Antibody Fv variants against Acetobacteraceae Cas2

A helical glutamate stood out in the site on the target, the CRISPR-associated protein Cas2 from Acetobacteraceae. In the starting complex it lay close to both a lysine and a glutamate of the antibody Fv. Nothing was assayed: all structures and effects on binding were model predictions.

Target sequence: MSVIMITYDLHKPGDSGYNAIYEYIKGYEHRHPVESVWFIDTLKSPKEIRDEMESILPYPENDRLIVIRQKKSGWATFRTPILAKWFNDDSRTWDK

Starting Fv: VH: QVQLVQSGAEVKKPGSSVKVSCKASGYTFSNQIIHWVRQAPGQGLEWMGEIDIYEGRTDYNQRFKGRVTITADESTSTAYMELSSLRSEDTAVYYCARIIGGFGVWLAIWGQGTLVTVSS VL: DIVMTQTPLSLSVTPGQPASISCRSSQSLGGRKKYLFLHWYLQKPGQSPQLLIYEASKRLSGVPDRFSGSGSGTDFTLKISRVEAEDVGVYYCMQKTFGPHTFGQGTKLEIK

Numbering ran sequentially along each chain, not by an antibody scheme. The helical glutamate, target Glu23, formed a salt bridge with light-chain Lys96 and sat near heavy-chain Glu50. Light-chain Tyr35 and Phe37 together covered target Ala20, Tyr24 and Ile56. Heavy-chain CDR-H1 followed the target loop from Glu29 to Arg31, while CDR-H3 reached target Thr42 and Leu43.

Variant 1. Heavy-chain I100L with light-chain F37L lowered predicted affinity, and the starting design remained the baseline. Light-chain Phe37 had rested against target Ala20 and Ile56, whereas heavy-chain Ile100 only grazed target Gly27. The variant could not be placed reliably, so its contacts were unknown. Leucine may have filled the hydrophobic patch less well than the ring, but neither substitution was tested alone.

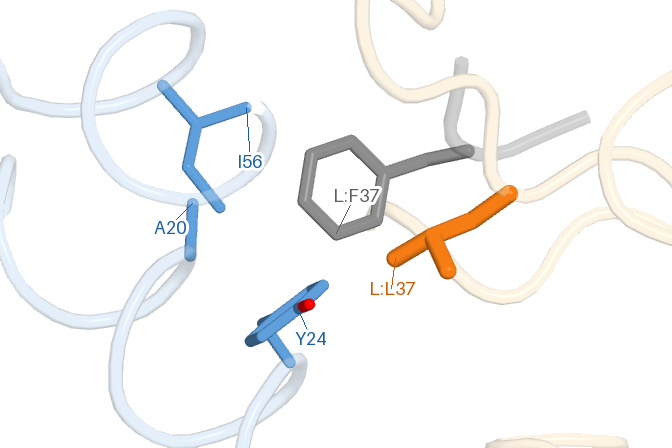
Light-chain F37L beside target Ala20, Tyr24 and Ile56, with the old side chain gray, the new one orange and target residues blue. Here and below, any dashes link polar atoms that lie close in one sampled model; the text follows the consensus of the predictions, so the two can differ.

Variant 2. Light-chain T97F made the modelled interaction stronger and became the baseline. In CDR-L3, threonine had made only marginal contact with target Glu23, while phenylalanine lay against target Ala20. Covering this small nonpolar side chain probably helped. Other contacts shifted too: heavy-chain Glu55 gained a hydrogen bond to the backbone of target His32, light-chain His101 met target Glu23, and heavy-chain Asp59 brought a like charge near that glutamate.

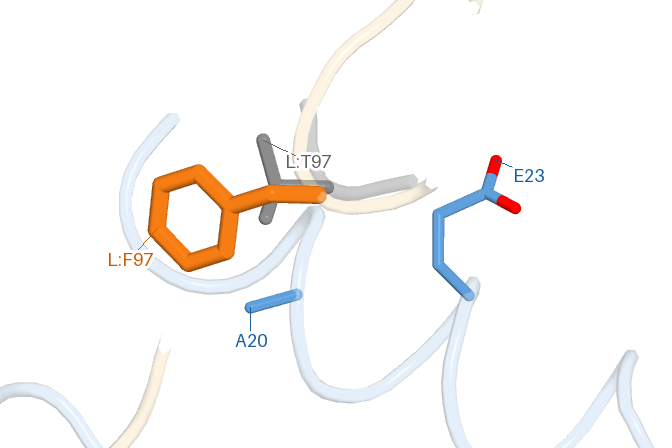
Light-chain T97F with target Ala20 and Glu23.

Variant 3. With heavy-chain F29Y and Y54S, predicted affinity was about the same, so neither was kept. Tyr54 in CDR-H2 had leaned on target Arg31 and Trp86 and hydrogen-bonded to target Asp89; serine made only a hydrogen bond to target Arg31. Heavy-chain Tyr29 reached target Glu29, where phenylalanine had lacked a steady contact. A gain may have offset a loss, or both effects were small.

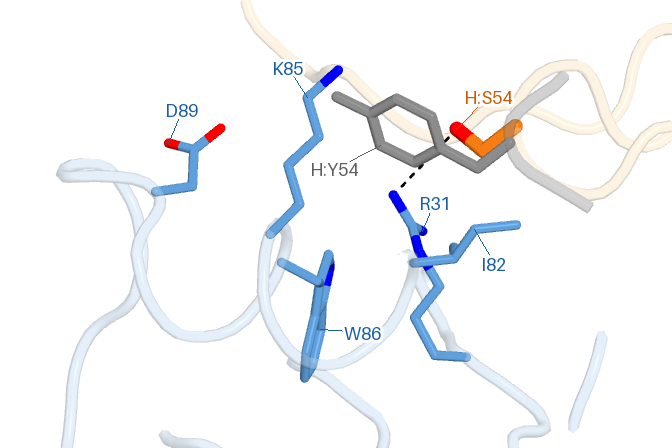
Heavy-chain Y54S with target Arg31, Trp86 and Asp89.

Variant 4. Heavy-chain E55D left the modelled interaction essentially unchanged, and the baseline stood. The CDR-H2 glutamate had touched target Arg31 and bonded to the backbone of target His32, but the shorter aspartate held no steady contact. Heavy-chain Asp59 also ceased to sit near target Glu23. The lost contacts were perhaps worth little, or reduced repulsion compensated for them.

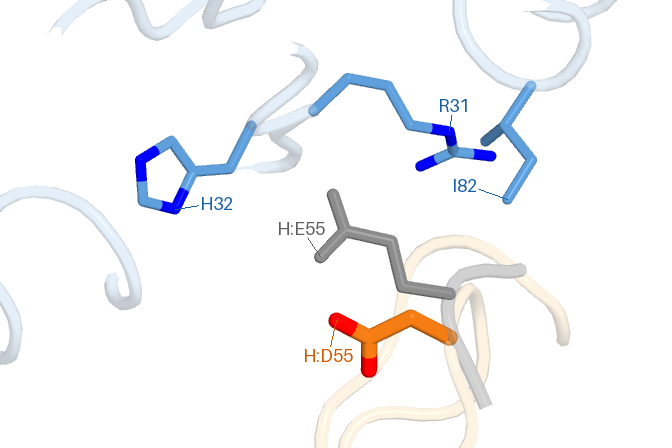
Heavy-chain E55D with target Arg31, His32 and Ile82.

Variant 5. Heavy-chain Y54E and light-chain F98N gave lower predicted affinity and were dropped. The tyrosine had contacted target Arg31, Trp86 and Asp89, and the CDR-L3 phenylalanine had rested on target Asn19. No dependable pose emerged. Since serine had been tolerated at heavy-chain position 54 in variant 3, placing an acid near target Asp89 or losing the light-chain ring seemed likelier causes than losing the tyrosine itself.

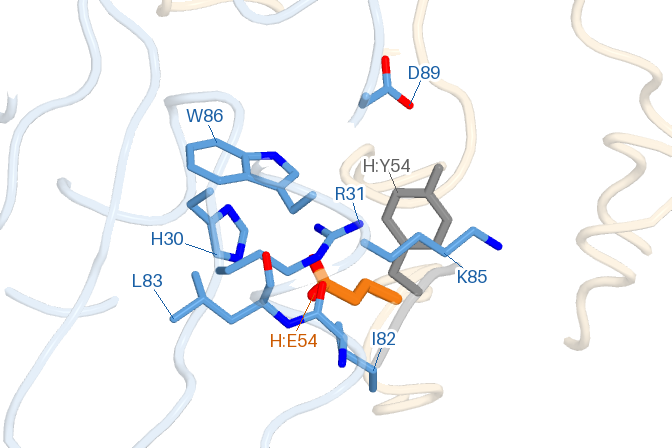
Heavy-chain Y54E, laid onto the earlier design's pose, with target Arg31, Ile82, Trp86 and Asp89.

Variant 6. Pairing heavy-chain I99P with light-chain F98Y kept predicted affinity roughly level, and neither was carried forward. Ile99 in CDR-H3 had covered target Gly27 and Tyr28, while proline just brushed Gly27. The light-chain ring exchanged its contact with target Asn19 for a faint one with Ser16. Heavy-chain Glu55 lost its bond to target His32, but new hydrogen bonds from heavy-chain Thr28 to target Asp89 and heavy-chain Ser30 to target Arg31 may have balanced the losses.

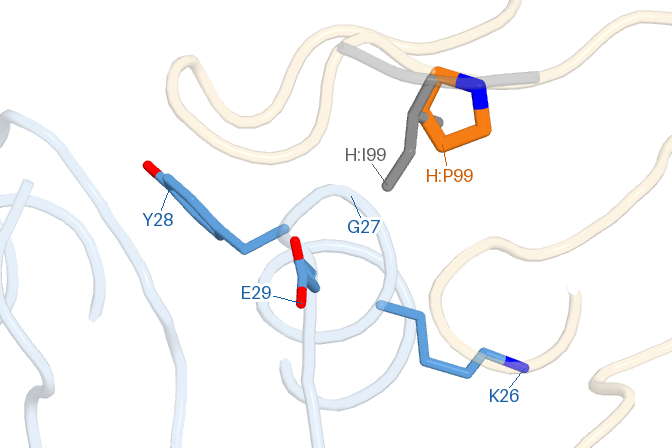
Heavy-chain I99P with target Gly27 and Tyr28.

Variant 7. The modelled interaction became much weaker with heavy-chain R57F and light-chain G30N, and the baseline was retained. Neither original residue had a steady target contact, and the variant's placement was uncertain, so contacts did not explain the result. An effect on loop shape was possible, as glycine allows backbone angles that most residues disfavor.

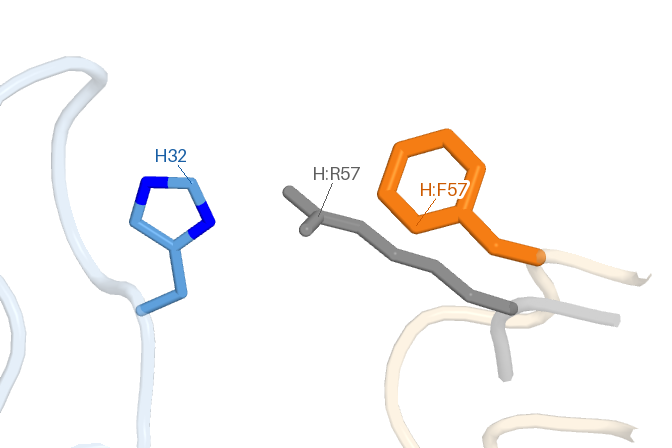
Heavy-chain R57F with target His32.

Variant 8. Heavy-chain I33D with light-chain G31E raised predicted affinity, and both entered the baseline. Ile33 in CDR-H1 had pressed against target His30; aspartate only skimmed target His30 and Lys26. In CDR-L1, glutamate gave up the glycine's faint contacts with target Ser55 and Ile56. Elsewhere, the backbones of heavy-chain Ser30 and light-chain Phe97 gained hydrogen bonds to target Arg31 and Asn19, respectively, and heavy-chain Tyr54 met target Ile82, although light-chain Arg32 lost a backbone bond to target Ser55. The benefit may have come from this resettling or from an acid near target Lys26.

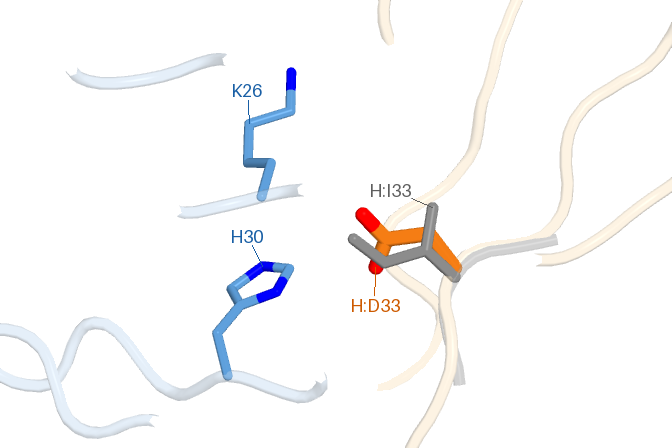
Heavy-chain I33D with target Lys26 and His30.

Variant 9. Heavy-chain G102L and light-chain Y35K produced far lower predicted affinity and were set aside. Leucine in CDR-H3 preserved the glycine's backbone bonds to target Thr42 and Leu43 and added contact with target Met1. Light-chain Tyr35 had spanned target Tyr24, Glu52 and Ile56, whereas lysine found no steady partner. Nearby CDR-L1 residues gained contacts, but heavy-chain Ile99 left target Tyr28 and light-chain Phe37 left target Glu23. Lost aromatic packing was the more plausible cause, though it was not isolated.

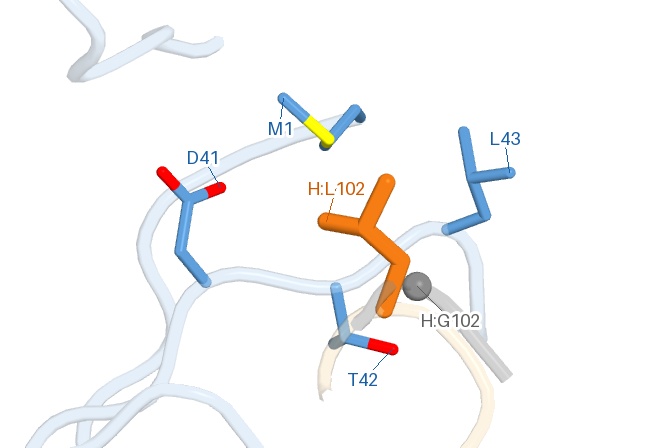
Heavy-chain G102L with target Met1, Thr42 and Leu43.

Variant 10. Heavy-chain I99R plus light-chain K34R greatly weakened the modelled interaction, leaving the baseline as it was. The isoleucine had lain over target Gly27 and Tyr28, and the CDR-L1 lysine along target Glu52 and Ser55. The new contacts could not be assigned with confidence. Compact proline had been tolerated at heavy-chain position 99, so a long, charged side chain may have fitted poorly there, though the light-chain substitution could also have contributed.

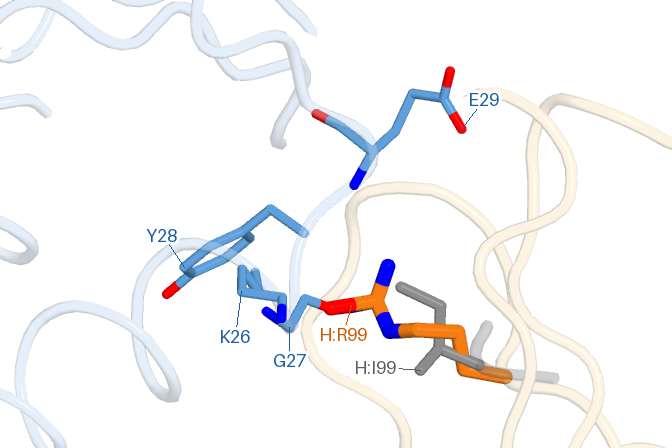
Heavy-chain I99R with target Lys26, Gly27 and Tyr28.

Variant 11. Predicted affinity was higher with heavy-chain Q32I and light-chain R32K, which formed the new baseline. In CDR-H1, isoleucine settled against target Glu29, which glutamine had scarcely reached. The light-chain arginine had hydrogen-bonded to the backbone of target Glu54, Ser55 and Leu57, while lysine kept no steady contact. Packing against the aliphatic part of target Glu29 may have outweighed those bonds, but the pair left the credit unresolved.

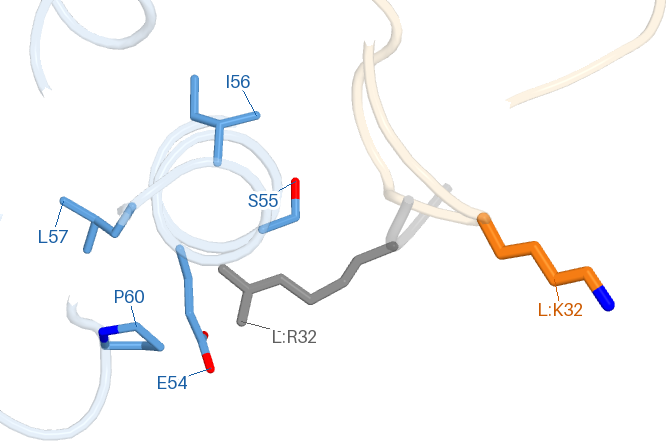
Light-chain R32K with target Glu54, Ser55 and Leu57.

Variant 12. Heavy-chain I32R with light-chain Y35V sharply lowered predicted affinity, and neither was kept. The isoleucine had contacted target Glu29, and the tyrosine target Tyr24, Glu52 and Ile56. The variant gave no trustworthy pose. Valine is hydrophobic but probably too short to span the tyrosine's patch, an inference consistent with variant 9, although the heavy-chain arginine may have added to the loss.

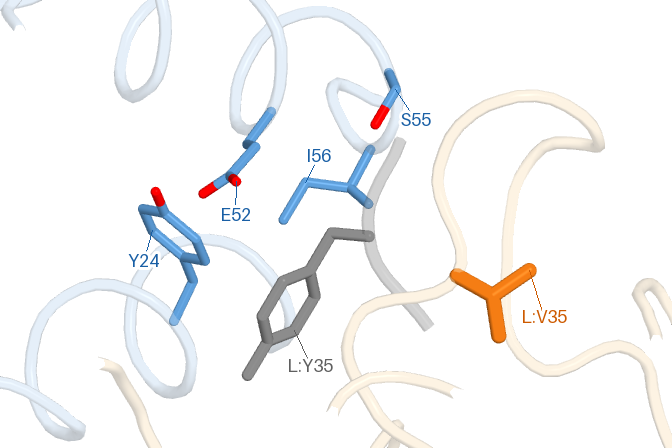
Light-chain Y35V with target Tyr24, Glu52 and Ile56.

Variant 13. Heavy-chain T28M and I32V, both in CDR-H1, made the modelled interaction far weaker and were discarded. Methionine still touched target Asp89 but lacked the threonine's hydrogen bond to it. Valine, one carbon smaller than isoleucine, no longer held target Glu29. Target Glu23 also lost its contact with light-chain Phe37 and its hydrogen bond with light-chain His101. Either the missing hydroxyl or the shorter reach could have been responsible.

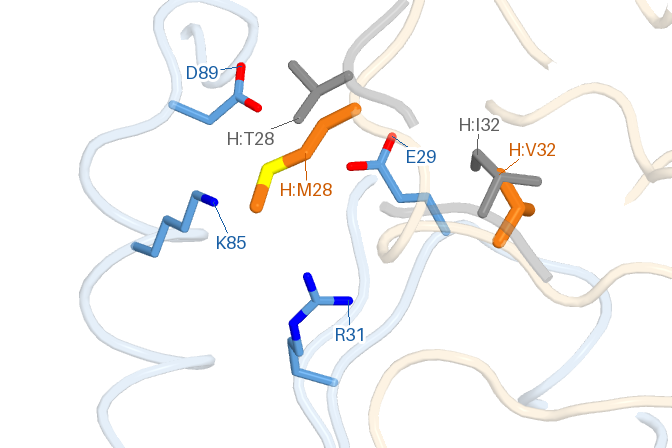
Heavy-chain T28M and I32V with target Glu29, Arg31 and Asp89.

Variant 14. Combining heavy-chain D33E and light-chain K96Q gave much lower predicted affinity, so the baseline held. Where aspartate had grazed target His30, glutamate contacted it more fully and formed a salt bridge with target Lys26. Glutamine retained the lysine's hydrogen bond to the backbone of target Glu23. However, heavy-chain Asn31 lost contacts with target Glu29 and Arg31, and light-chain Lys58 lost a salt bridge with target Glu52. These losses, or the removal of positive charge near target Glu23, may have outweighed the new bridge.

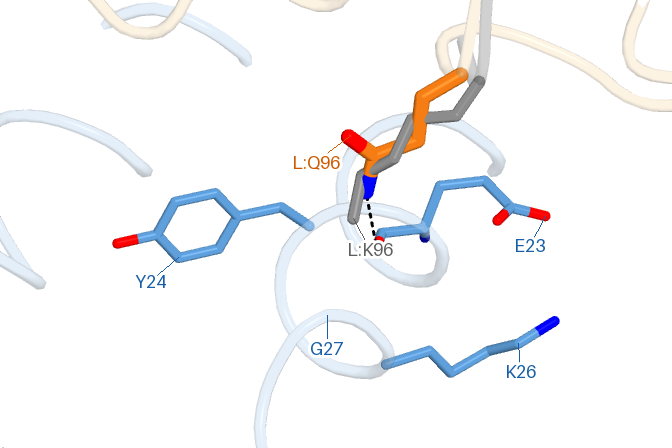
Light-chain K96Q with target Glu23, Tyr24 and Lys26.

Variant 15. Light-chain F37Y alone weakened the modelled interaction greatly and was not retained. Phenylalanine had nestled among target Ala20, Glu23, Tyr24 and Ile56. Tyrosine gained a hydrogen bond to the backbone of target Ala20 but kept packing only with Ala20 and Ile56. The hydroxyl probably displaced the ring in a snug, largely nonpolar site, at a cost the new bond did not repay.

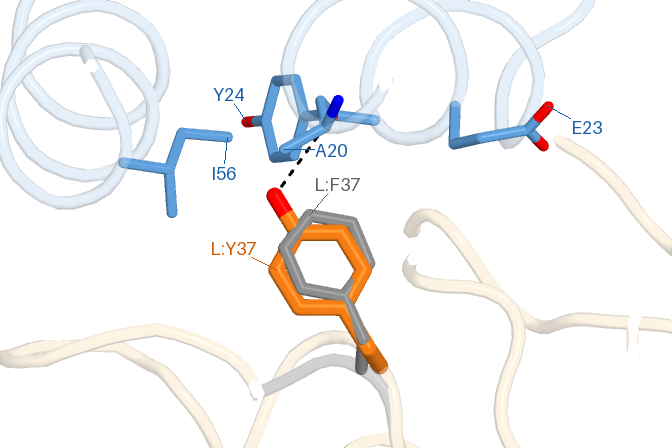
Light-chain F37Y with target Ala20, Glu23, Tyr24 and Ile56.

Variant 16. Heavy-chain I100F with light-chain K96R gave higher predicted affinity and became the baseline. Arginine kept the lysine's hydrogen bond to the backbone of target Glu23 and added a salt bridge, which the lysine no longer made in the preceding baseline. Heavy-chain Phe100 had no steady contact where isoleucine had brushed target Gly27, but heavy-chain Phe103 gained contact with target Lys44. Arginine's longer reach offered the most direct explanation, although a change in CDR-H3 shape may have shared in the effect.

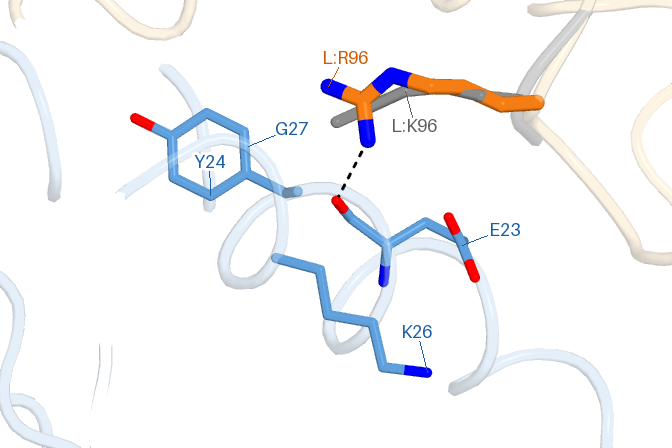
Light-chain K96R with target Glu23, Tyr24 and Lys26.

Variant 16 was the best design overall, with far higher predicted affinity than the start and a confidently modelled interface. It carried heavy-chain Q32I, I33D and I100F, and light-chain G31E, R32K, K96R and T97F.

Final Fv: VH: QVQLVQSGAEVKKPGSSVKVSCKASGYTFSNIDIHWVRQAPGQGLEWMGEIDIYEGRTDYNQRFKGRVTITADESTSTAYMELSSLRSEDTAVYYCARIFGGFGVWLAIWGQGTLVTVSS VL: DIVMTQTPLSLSVTPGQPASISCRSSQSLGEKKKYLFLHWYLQKPGQSPQLLIYEASKRLSGVPDRFSGSGSGTDFTLKISRVEAEDVGVYYCMQRFFGPHTFGQGTKLEIK

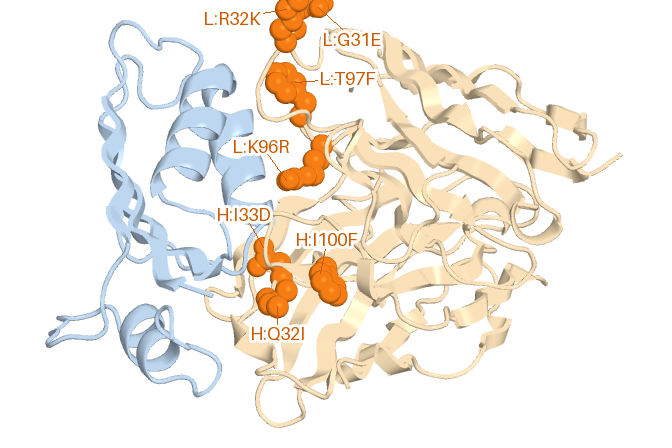
The whole final complex, with the target pale blue, the binder pale orange and the side chains that differ from the start as orange spheres.

Against this target, the predictions favored aromatic cover over target Ala20, Tyr24 and Ile56. Single substitutions supported phenylalanine at light-chain positions 37 and 97, and paired ones pointed to light-chain Tyr35. Paired variants also suggested a long positive side chain at light-chain position 96 for target Glu23, isoleucine at heavy-chain position 32 for target Glu29, a hydroxyl at heavy-chain position 28 for target Asp89, a short acid at heavy-chain position 33, and a compact nonpolar residue at heavy-chain position 99. The backbone of heavy-chain Gly102 tied CDR-H3 to target Thr42 and Leu43 in both the starting and final models.

The predictions most clearly disfavored a hydroxyl on the light-chain Phe37 ring. With less certainty, they argued against lysine or valine at light-chain position 35, a neutral residue at light-chain position 96, arginine at heavy-chain positions 32 or 99, and an acid at heavy-chain position 54. They did not reward an extra hydrogen bond or salt bridge in variants 14 and 15, where existing packing was lost along the way.